Mutational analysis of a minibinder against glycine cleavage system H protein

The target was the glycine cleavage system H protein of an unclassified Spirochaetota bacterium, or possibly one domain of it. The binding site lay mostly on strands and loops, where acidic side chains sat among valines and a tyrosine. The binder was a helical protein of 92 residues. All structures and outcomes described here were computed, and no affinity was measured.

Target sequence: MERKFTKEHEWISCEKGVCTVGISNYAQKELGDVVYVSLTKDIGDKVNKGDDVAEIESVKSVSQIYAPVAGEVAEFNSIFEDESQSGAVNEDPYGKGWIFKLKISDEKELNDLLSEKDYEDYIKTL

Starting binder sequence: GLEEIVEAIRELVEELRAVEGSEGARAVADYDEEDLRRYEREYLDRGIRSEEERRKARKQLRRIFERVARQLRIHGAANEEKIDRVRRMLDQ

Backbone model:
Amino acid sequence: MERKFTKEHEWISCEKGVCTVGISNYAQKELGDVVYVSLTKDIGDKVNKGDDVAEIESVKSVSQIYAPVAGEVAEFNSIFEDESQSGAVNEDPYGKGWIFKLKISDEKELNDLLSEKDYEDYIKTL
Amino acid sequence: GLEEIVEAIRELVEELRAVEGSEGARAVADYDEEDLRRYEREYLDRGIRSEEERRKARKQLRRIFERVARQLRIHGAANEEKIDRVRRMLDQ
Repeated sequence: MERKFTKEHEWISCEKGVCTVGISNYAQKELGDVVYVSLTKDIGDKVNKGDDVAEIESVKSVSQIYAPVAGEVAEFNSIFEDESQSGAVNEDPYGKGWIFKLKISDEKELNDLLSEKDYEDYIKTL
Repeated sequence: GLEEIVEAIRELVEELRAVEGSEGARAVADYDEEDLRRYEREYLDRGIRSEEERRKARKQLRRIFERVARQLRIHGAANEEKIDRVRRMLDQ
């Protein structure tokens, strides 16, 4: 489905109640070279919107990645079990660089998120 | 205990902060110190109340430690003997 965005630069795309989450192209540029990606929750944990779920480390910064909507942590991208693959976040943030999946509990929360167009307008103000 | 390990990690964070001429090292060290303060508030100040919470507390502390160790290596400031000592504390 269509990607939705947060002002914290997460994207989310949902299909049949399972959502894939990553960071935007804008965010990976701001972070610089990503060197490590990890979960801060366990698979099966229930989270609320805004809870931290993952962490991305670059040479110059560390950022928390937040749940865009409430749900249950369902999957971590296994590519990141290999540190040498961390650059996937930089190379393909909307594709192979996805970070985690949520099973969502309320699809209505997606309506509160930014469309891609509104997100692109938002980052122009930064 | 966990408090002793937190202090050992804080010493590593200060070595990272001391890297000359690197704003990146300083920025990540600032993040690490704040993360250690959050850890103390969440787990140490209030106490650990269950086996599940204990497991999460240990897992979180190892995550912080391994991040600091990576940062030290990336910035050319790693003292592997000190890092190994802290790792052994966590393994017990």

In the starting model, the binder's second and third helices faced the target. From helix 2, Val28 packed against target Lys60 and Ser61, while Tyr31 and Asp35 lay beside target Glu55. From helix 3, Arg55 and Lys59 paired with target Asp42, Arg67 with Glu55, and Arg70 with Glu57. Binder Ile74 and His75 met the target around Val59. Each variant was made from the running best, initially this design, and compared with it. All mutations were in the binder.

1. The substitution set R67L and R70E was predicted to underperform the running best by a wide margin. In helix 3, Arg67 had formed a salt bridge with target Glu55 and packed against Glu57 and Val62, while Arg70 had bridged to Glu57 and rested on Tyr36. The variant could not be placed reliably on the target. Removing both positive charges and adding a carboxylate beside an acidic surface was a likely cause, although the two effects could not be separated.

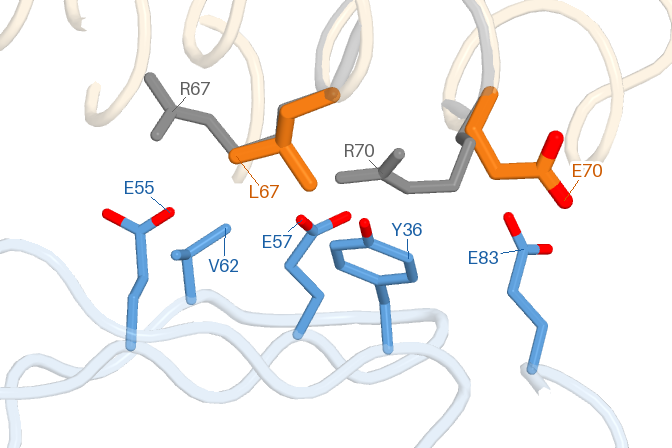
R67L and R70E are laid onto the earlier design's pose near target Tyr36, Glu55, Glu57 and Val62, with old side chains gray, new ones orange and target residues blue. These views use one predicted model apiece and draw its polar contacts as dashes; a bond that most other predictions lack is treated as absent in the text.

2. With H75Q applied, predicted binding was essentially maintained. His75 in helix 3 had hydrogen-bonded to the backbone of target Val59, whereas glutamine only grazed that residue. Binder Val28 and Ile74 also lost some packing, while Tyr31 gained packing against target Glu55. The histidine's bond therefore appeared dispensable, and the starting design was retained.

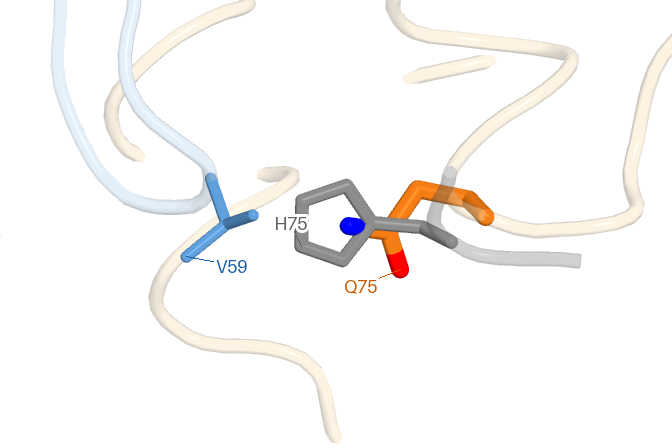
H75Q is shown beside target Val59.

3. For the variant Y31A with R70L, predicted affinity was far lower than for the running best. Tyr31 in helix 2 had hydrogen-bonded to target Glu55 and packed against Val62, and alanine offered neither hydroxyl nor ring. Leucine could not replace the salt bridge from Arg70 to target Glu57. No dependable binding mode emerged, and either loss might have been responsible.

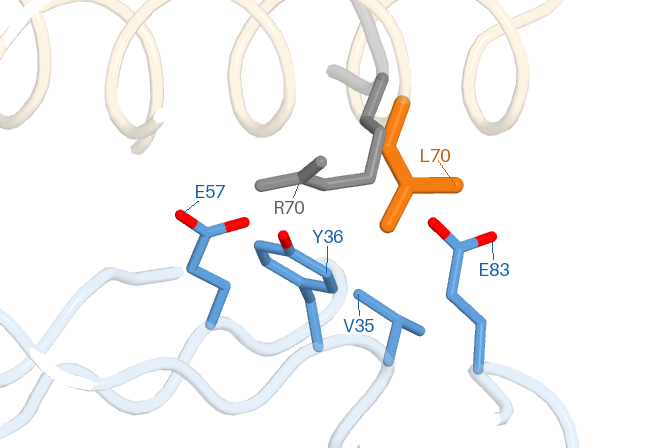
R70L is shown with target Val35, Tyr36, Glu57 and Glu83.

4. The model indicated that making R63Y and H75Y would probably compromise binding. Arg63 in helix 3 had only brushed target Ser38, Leu39, Thr40 and Glu55. Tyr63 hydrogen-bonded to Ser38 and Glu55 and packed against the latter, and Tyr75 kept the bond to the target's Val59 backbone. However, binder Val28 lost its packing on target Lys60, as did Ile74 on Val59. The new hydrogen bonds may not have repaid those losses or the removal of a positive charge near Glu55.

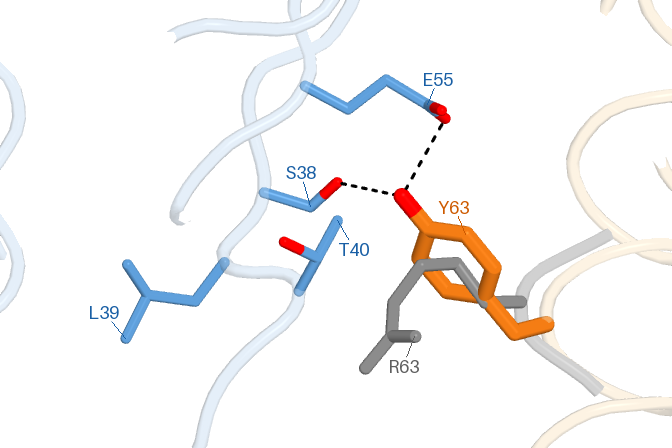
R63Y is shown among target Ser38, Leu39, Thr40 and Glu55.

5. Together, R63V and R67Y were predicted to fall far short of the running best. Both neutralized helix 3 near target Glu55, removing the light contacts of Arg63 and the salt bridge of Arg67. The variant had no reliable placement, plausibly because neither valine nor tyrosine could balance the target's carboxylate.

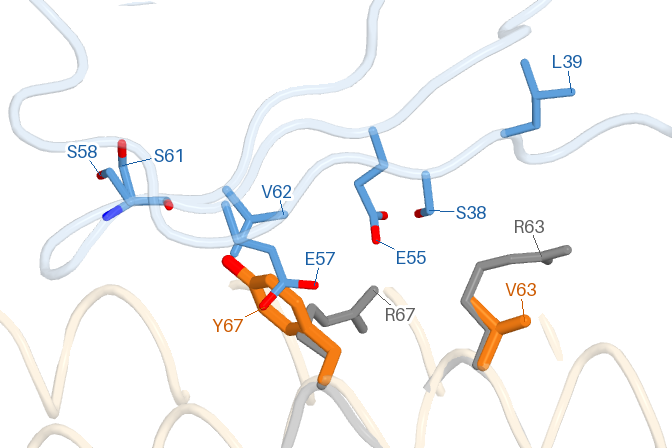
R63V and R67Y are laid onto the earlier design's pose near target Ser38, Leu39, Glu55, Glu57 and Val62.

6. With R38I and R67T applied, modelled binding was greatly reduced. Arg38 in helix 2 had made only glancing contact with target Gln64, whereas Arg67 had engaged Glu55, Glu57 and Val62. No credible complex was obtained. Short, neutral threonine at position 67 was the likelier cause, but the pairing left this unproven.

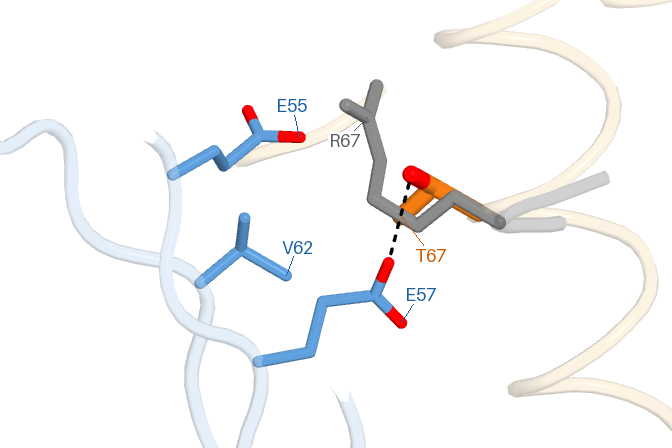
R67T is shown with target Glu55, Glu57 and Val62.

7. The variant carrying E52K and R70K had a much lower computed affinity than the running best. Binder Glu52 in helix 3 had made no persistent contact, while Arg70 had engaged target Tyr36 and Glu57. The variant found no convincing position despite keeping a positive charge at 70. Arginine's flat guanidinium group can lie against a ring and donate several hydrogen bonds, which lysine may have failed to reproduce, although an effect of E52K could not be excluded.

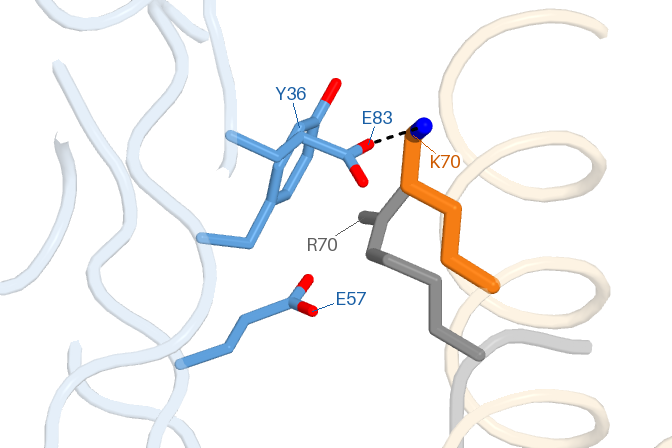
R70K is shown with target Tyr36, Glu57 and Glu83.

8. Made alone, R67Y was expected to compromise binding severely. The arginine's salt bridge to target Glu55 and its packing on Glu57 and Val62 gave way to an uncertain binding mode. This mutation was thus sufficient for an outcome like that of variant 5. A rigid, neutral ring seemed a poor substitute for a long, flexible cation between two glutamates.

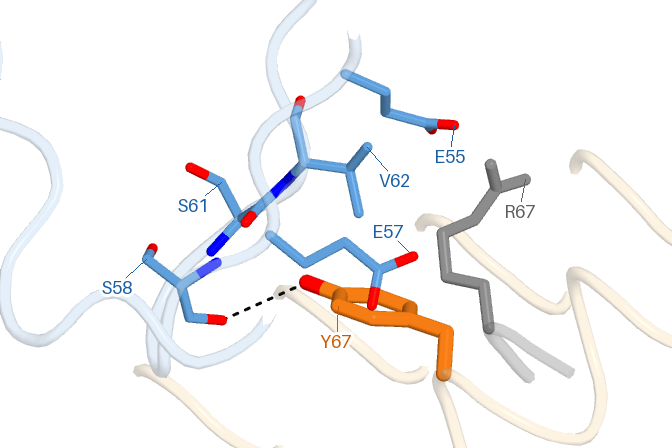
R67Y is shown among target Glu55, Glu57, Ser58, Ser61 and Val62.

9. The substitution I5V was predicted to match the running best. Position 5 lay in helix 1, and neither isoleucine nor the slightly smaller valine made steady contact with the target. The mutation was not carried forward.

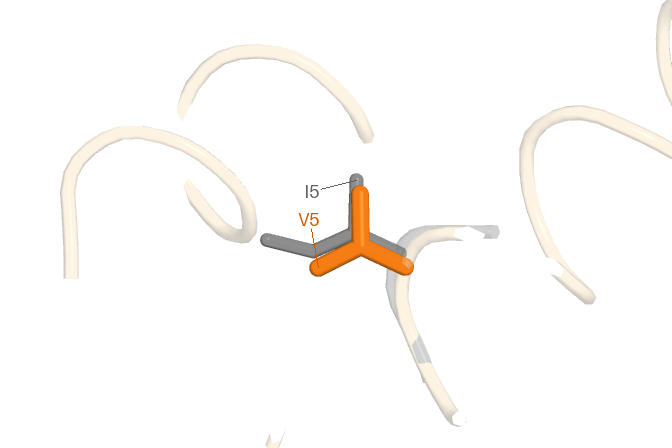
I5V is shown, with no target residue close enough to be drawn.

10. With R67T and R70M applied, predicted binding was sharply reduced. The salt bridges to target Glu55 and Glu57 were both forfeited, and the binder could not be positioned with confidence. Methionine kept much of arginine's length without its charge, so the result was consistent with a need for charge pairing here.

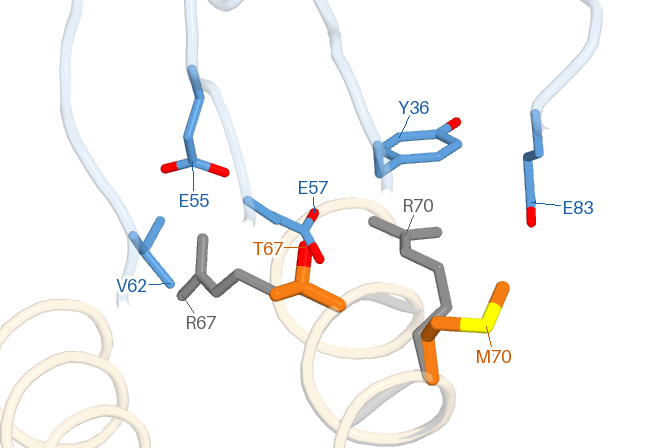
R67T and R70M are laid onto the earlier design's pose near target Tyr36, Glu55, Glu57, Val62 and Glu83.

11. For variant Q60F, predicted affinity was higher than for the running best. Neither glutamine nor phenylalanine at this helix 3 position made steady target contact. Elsewhere, binder Gln71 gained a hydrogen bond and packing with target Glu57, and Tyr31 packed against Glu55. Binder Val28 lost its packing on target Lys60, and Ile74 and His75 lost their hold on Val59. The ring may have altered how the helices were seated, but no direct contact explained the gain. This variant became the running best.

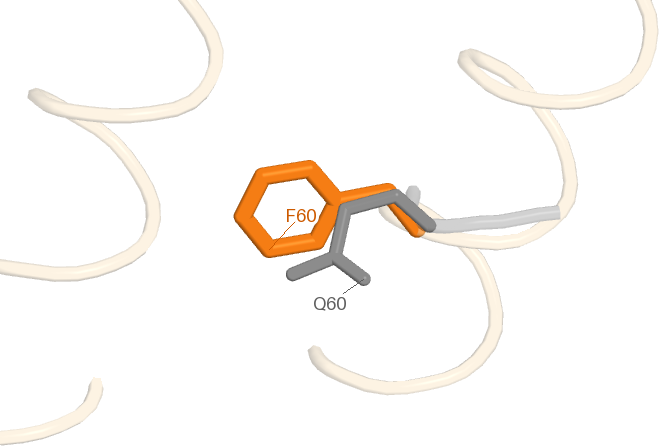
Q60F is shown, with no target residue near enough to appear.

12. Introducing R67A and H75R was predicted to weaken binding greatly. Arg75 regained the hydrogen bond to the backbone of target Val59, which His75 now only skimmed. Ala67, however, lost the salt bridge to target Glu55 and scarcely reached Glu57. Binder Val28 and Tyr31 also lost packing on target Val62 and Glu55, respectively. The restored bond apparently could not compensate.

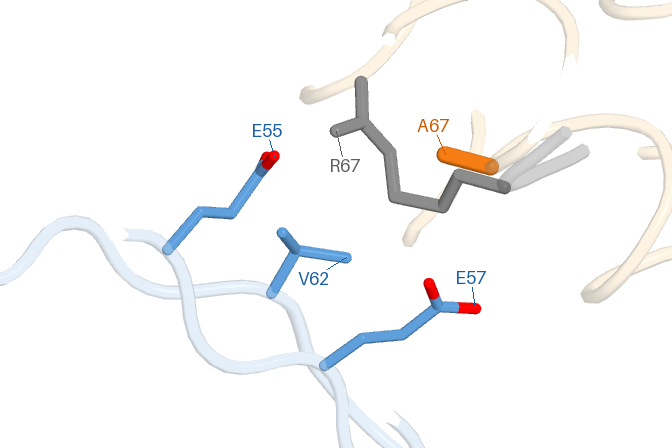
R67A, from the variant that also carried H75R, is shown with target Glu55, Glu57 and Val62.

13. The single substitution R67A trailed the running best by a large predicted margin. Alanine again made only faint contact with target Glu57, giving up the Glu55 salt bridge and the packing on Val62. An unfavorable approach of binder Glu52 to target Asp42 disappeared, without rescuing the variant. Since both a small and a bulky replacement had fared badly alone, position 67 appeared to need arginine's charge and reach.

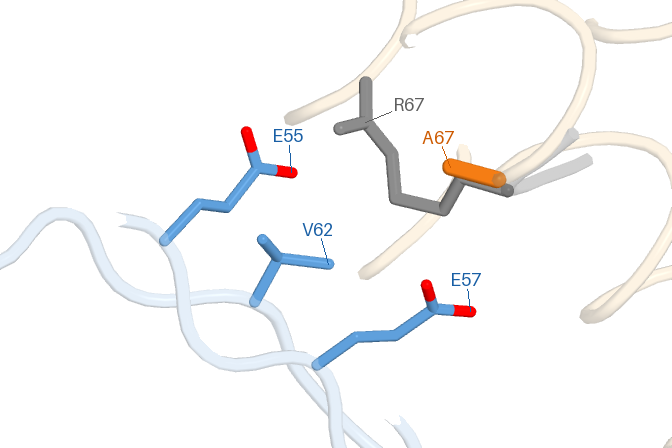
The single mutation R67A is shown with target Glu55, Glu57 and Val62.

14. With R63E applied, computed binding was reduced. In the running best, Arg63 had come to pack on target Thr40 and form a salt bridge with Glu55. Glutamate made no lasting contact, as might be expected of an acid facing another acid. Binder Arg67 also lost its packing on target Val62, and a new hydrogen bond from Tyr31 to target Gln64 did not make up the difference.

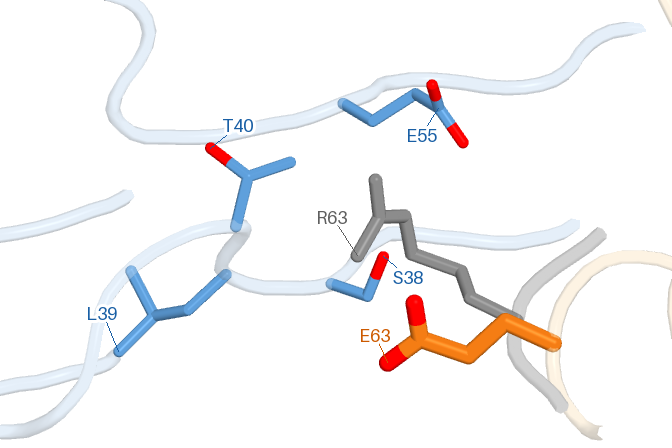
R63E is shown near target Ser38, Leu39, Thr40 and Glu55.

15. The variant combining A27N and D35M had a far higher predicted affinity than the running best. In helix 2, Ala27 had hardly reached target Lys60, whereas asparagine hydrogen-bonded to its backbone and packed against Ser61. Binder Asp35 had held a negative charge near target Glu55, whereas neutral methionine lightly touched Glu55 and Gln64. Binder Lys56 also gained a salt bridge with target Asp45. Both the added bond and the relieved repulsion were plausible contributors, but neither mutation was tested alone. Both were carried forward, with Q60F, in the new running best.

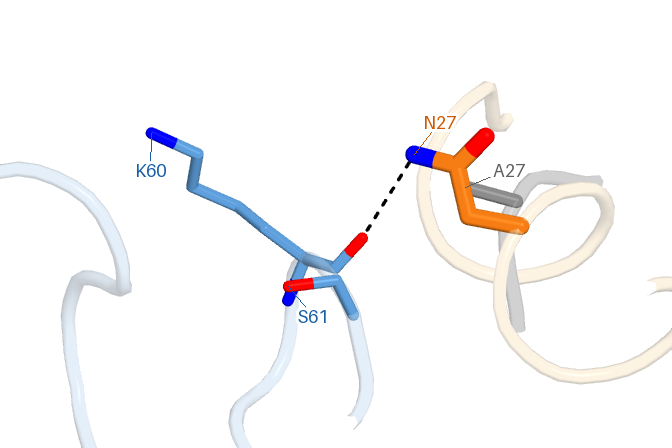
A27N is shown beside target Lys60 and Ser61.

16. According to the model, R63S would probably impair binding. Serine lost the arginine's contacts with target Thr40 and Glu55, and the bridge from binder Lys56 to target Asp45 disappeared as well. Since a neutral residue also fell short, the result with glutamate in variant 14 probably reflected loss of the arginine and not repulsion alone.

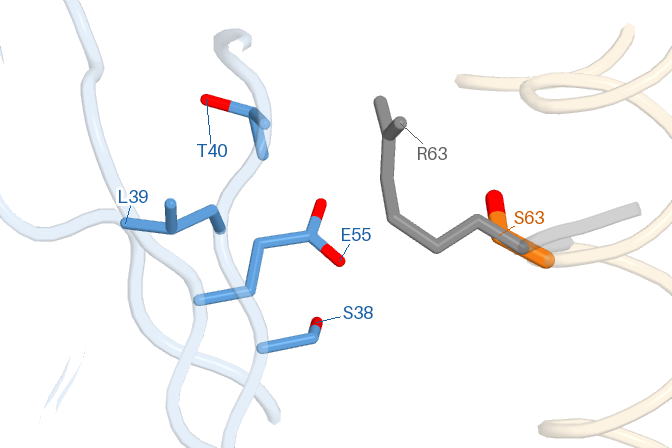
R63S is shown near target Ser38, Leu39, Thr40 and Glu55.

17. The substitution set K59Q and I74F was predicted to underperform the running best. In helix 3, glutamine gave up the salt bridge from Lys59 to target Asp42, and phenylalanine packed on target Val59 where Ile74 had packed on Val35. Binder Lys56 gained a bridge to Asp42, but Arg63 lost its own to target Glu55. Weaker charge pairing or a poorer fit of the bulky ring could have been responsible.

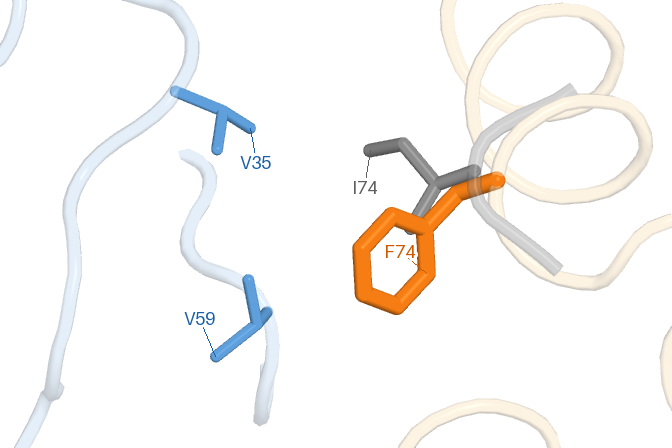
I74F is shown with target Val35 and Val59.

18. With Q71L applied, expected binding was much reduced. Gln71 in helix 3 had hydrogen-bonded to target Glu57 and the backbone of Ser58, besides packing against Glu57. Leucine retained only the packing. Because the two side chains are similar in size, the loss pointed to the amide's hydrogen bonds.

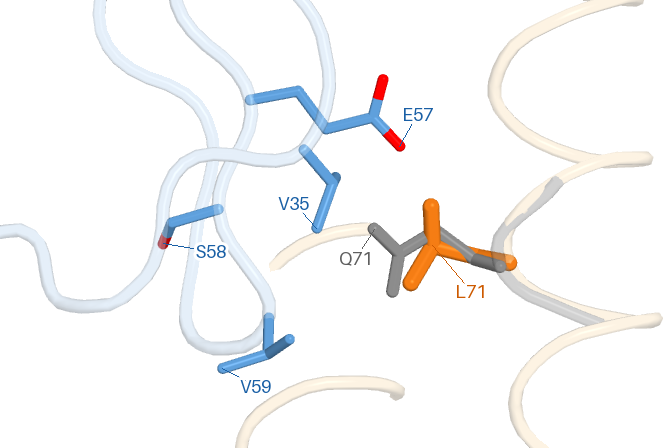
Q71L is shown among target Val35, Glu57, Ser58 and Val59.

The best design overall was variant 15, carrying A27N, D35M and Q60F. Its interface was modelled with confidence, and it was predicted to bind far better than the starting design.

Final binder sequence: GLEEIVEAIRELVEELRAVEGSEGARNVADYDEEMLRRYEREYLDRGIRSEEERRKARKFLRRIFERVARQLRIHGAANEEKIDRVRRMLDQ

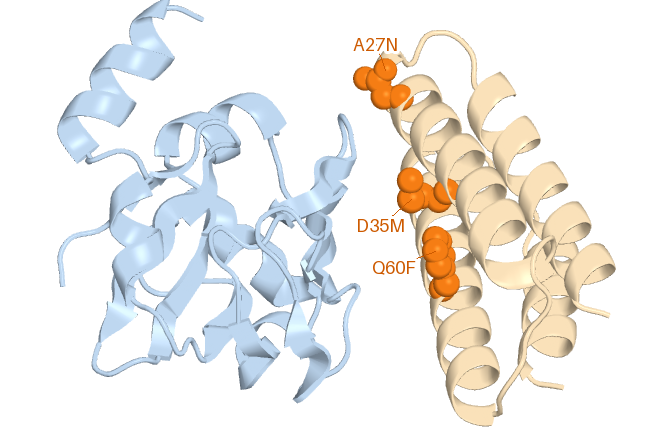
The final complex is shown with the target pale blue, the binder pale orange and the side chains that differ from the start as orange spheres.

The predictions favored a binder that met target Glu55 and Glu57 with long positive side chains and hydrogen-bond donors. Single mutations supported arginine at binder position 67 and glutamine at 71 most strongly, followed by arginine at 63. Arg70, which lay on target Tyr36 and finally bridged Glu57 and Glu83, also appeared important, as did Tyr31, though neither was mutated alone. Around this center, binder Arg55 and Lys59 paired with target Asp42, Lys56 with Asp45, and Arg38 with Asp52, while Val28 and Ile74 covered target Val62 and Val35, respectively.

The models also favored asparagine at binder position 27 together with a neutral methionine at 35, and phenylalanine at 60, whose benefit seemed indirect. They argued against placing acids near target Glu55, shortening or neutralizing the central arginines, and exchanging the amide of Gln71 for a purely hydrophobic side chain.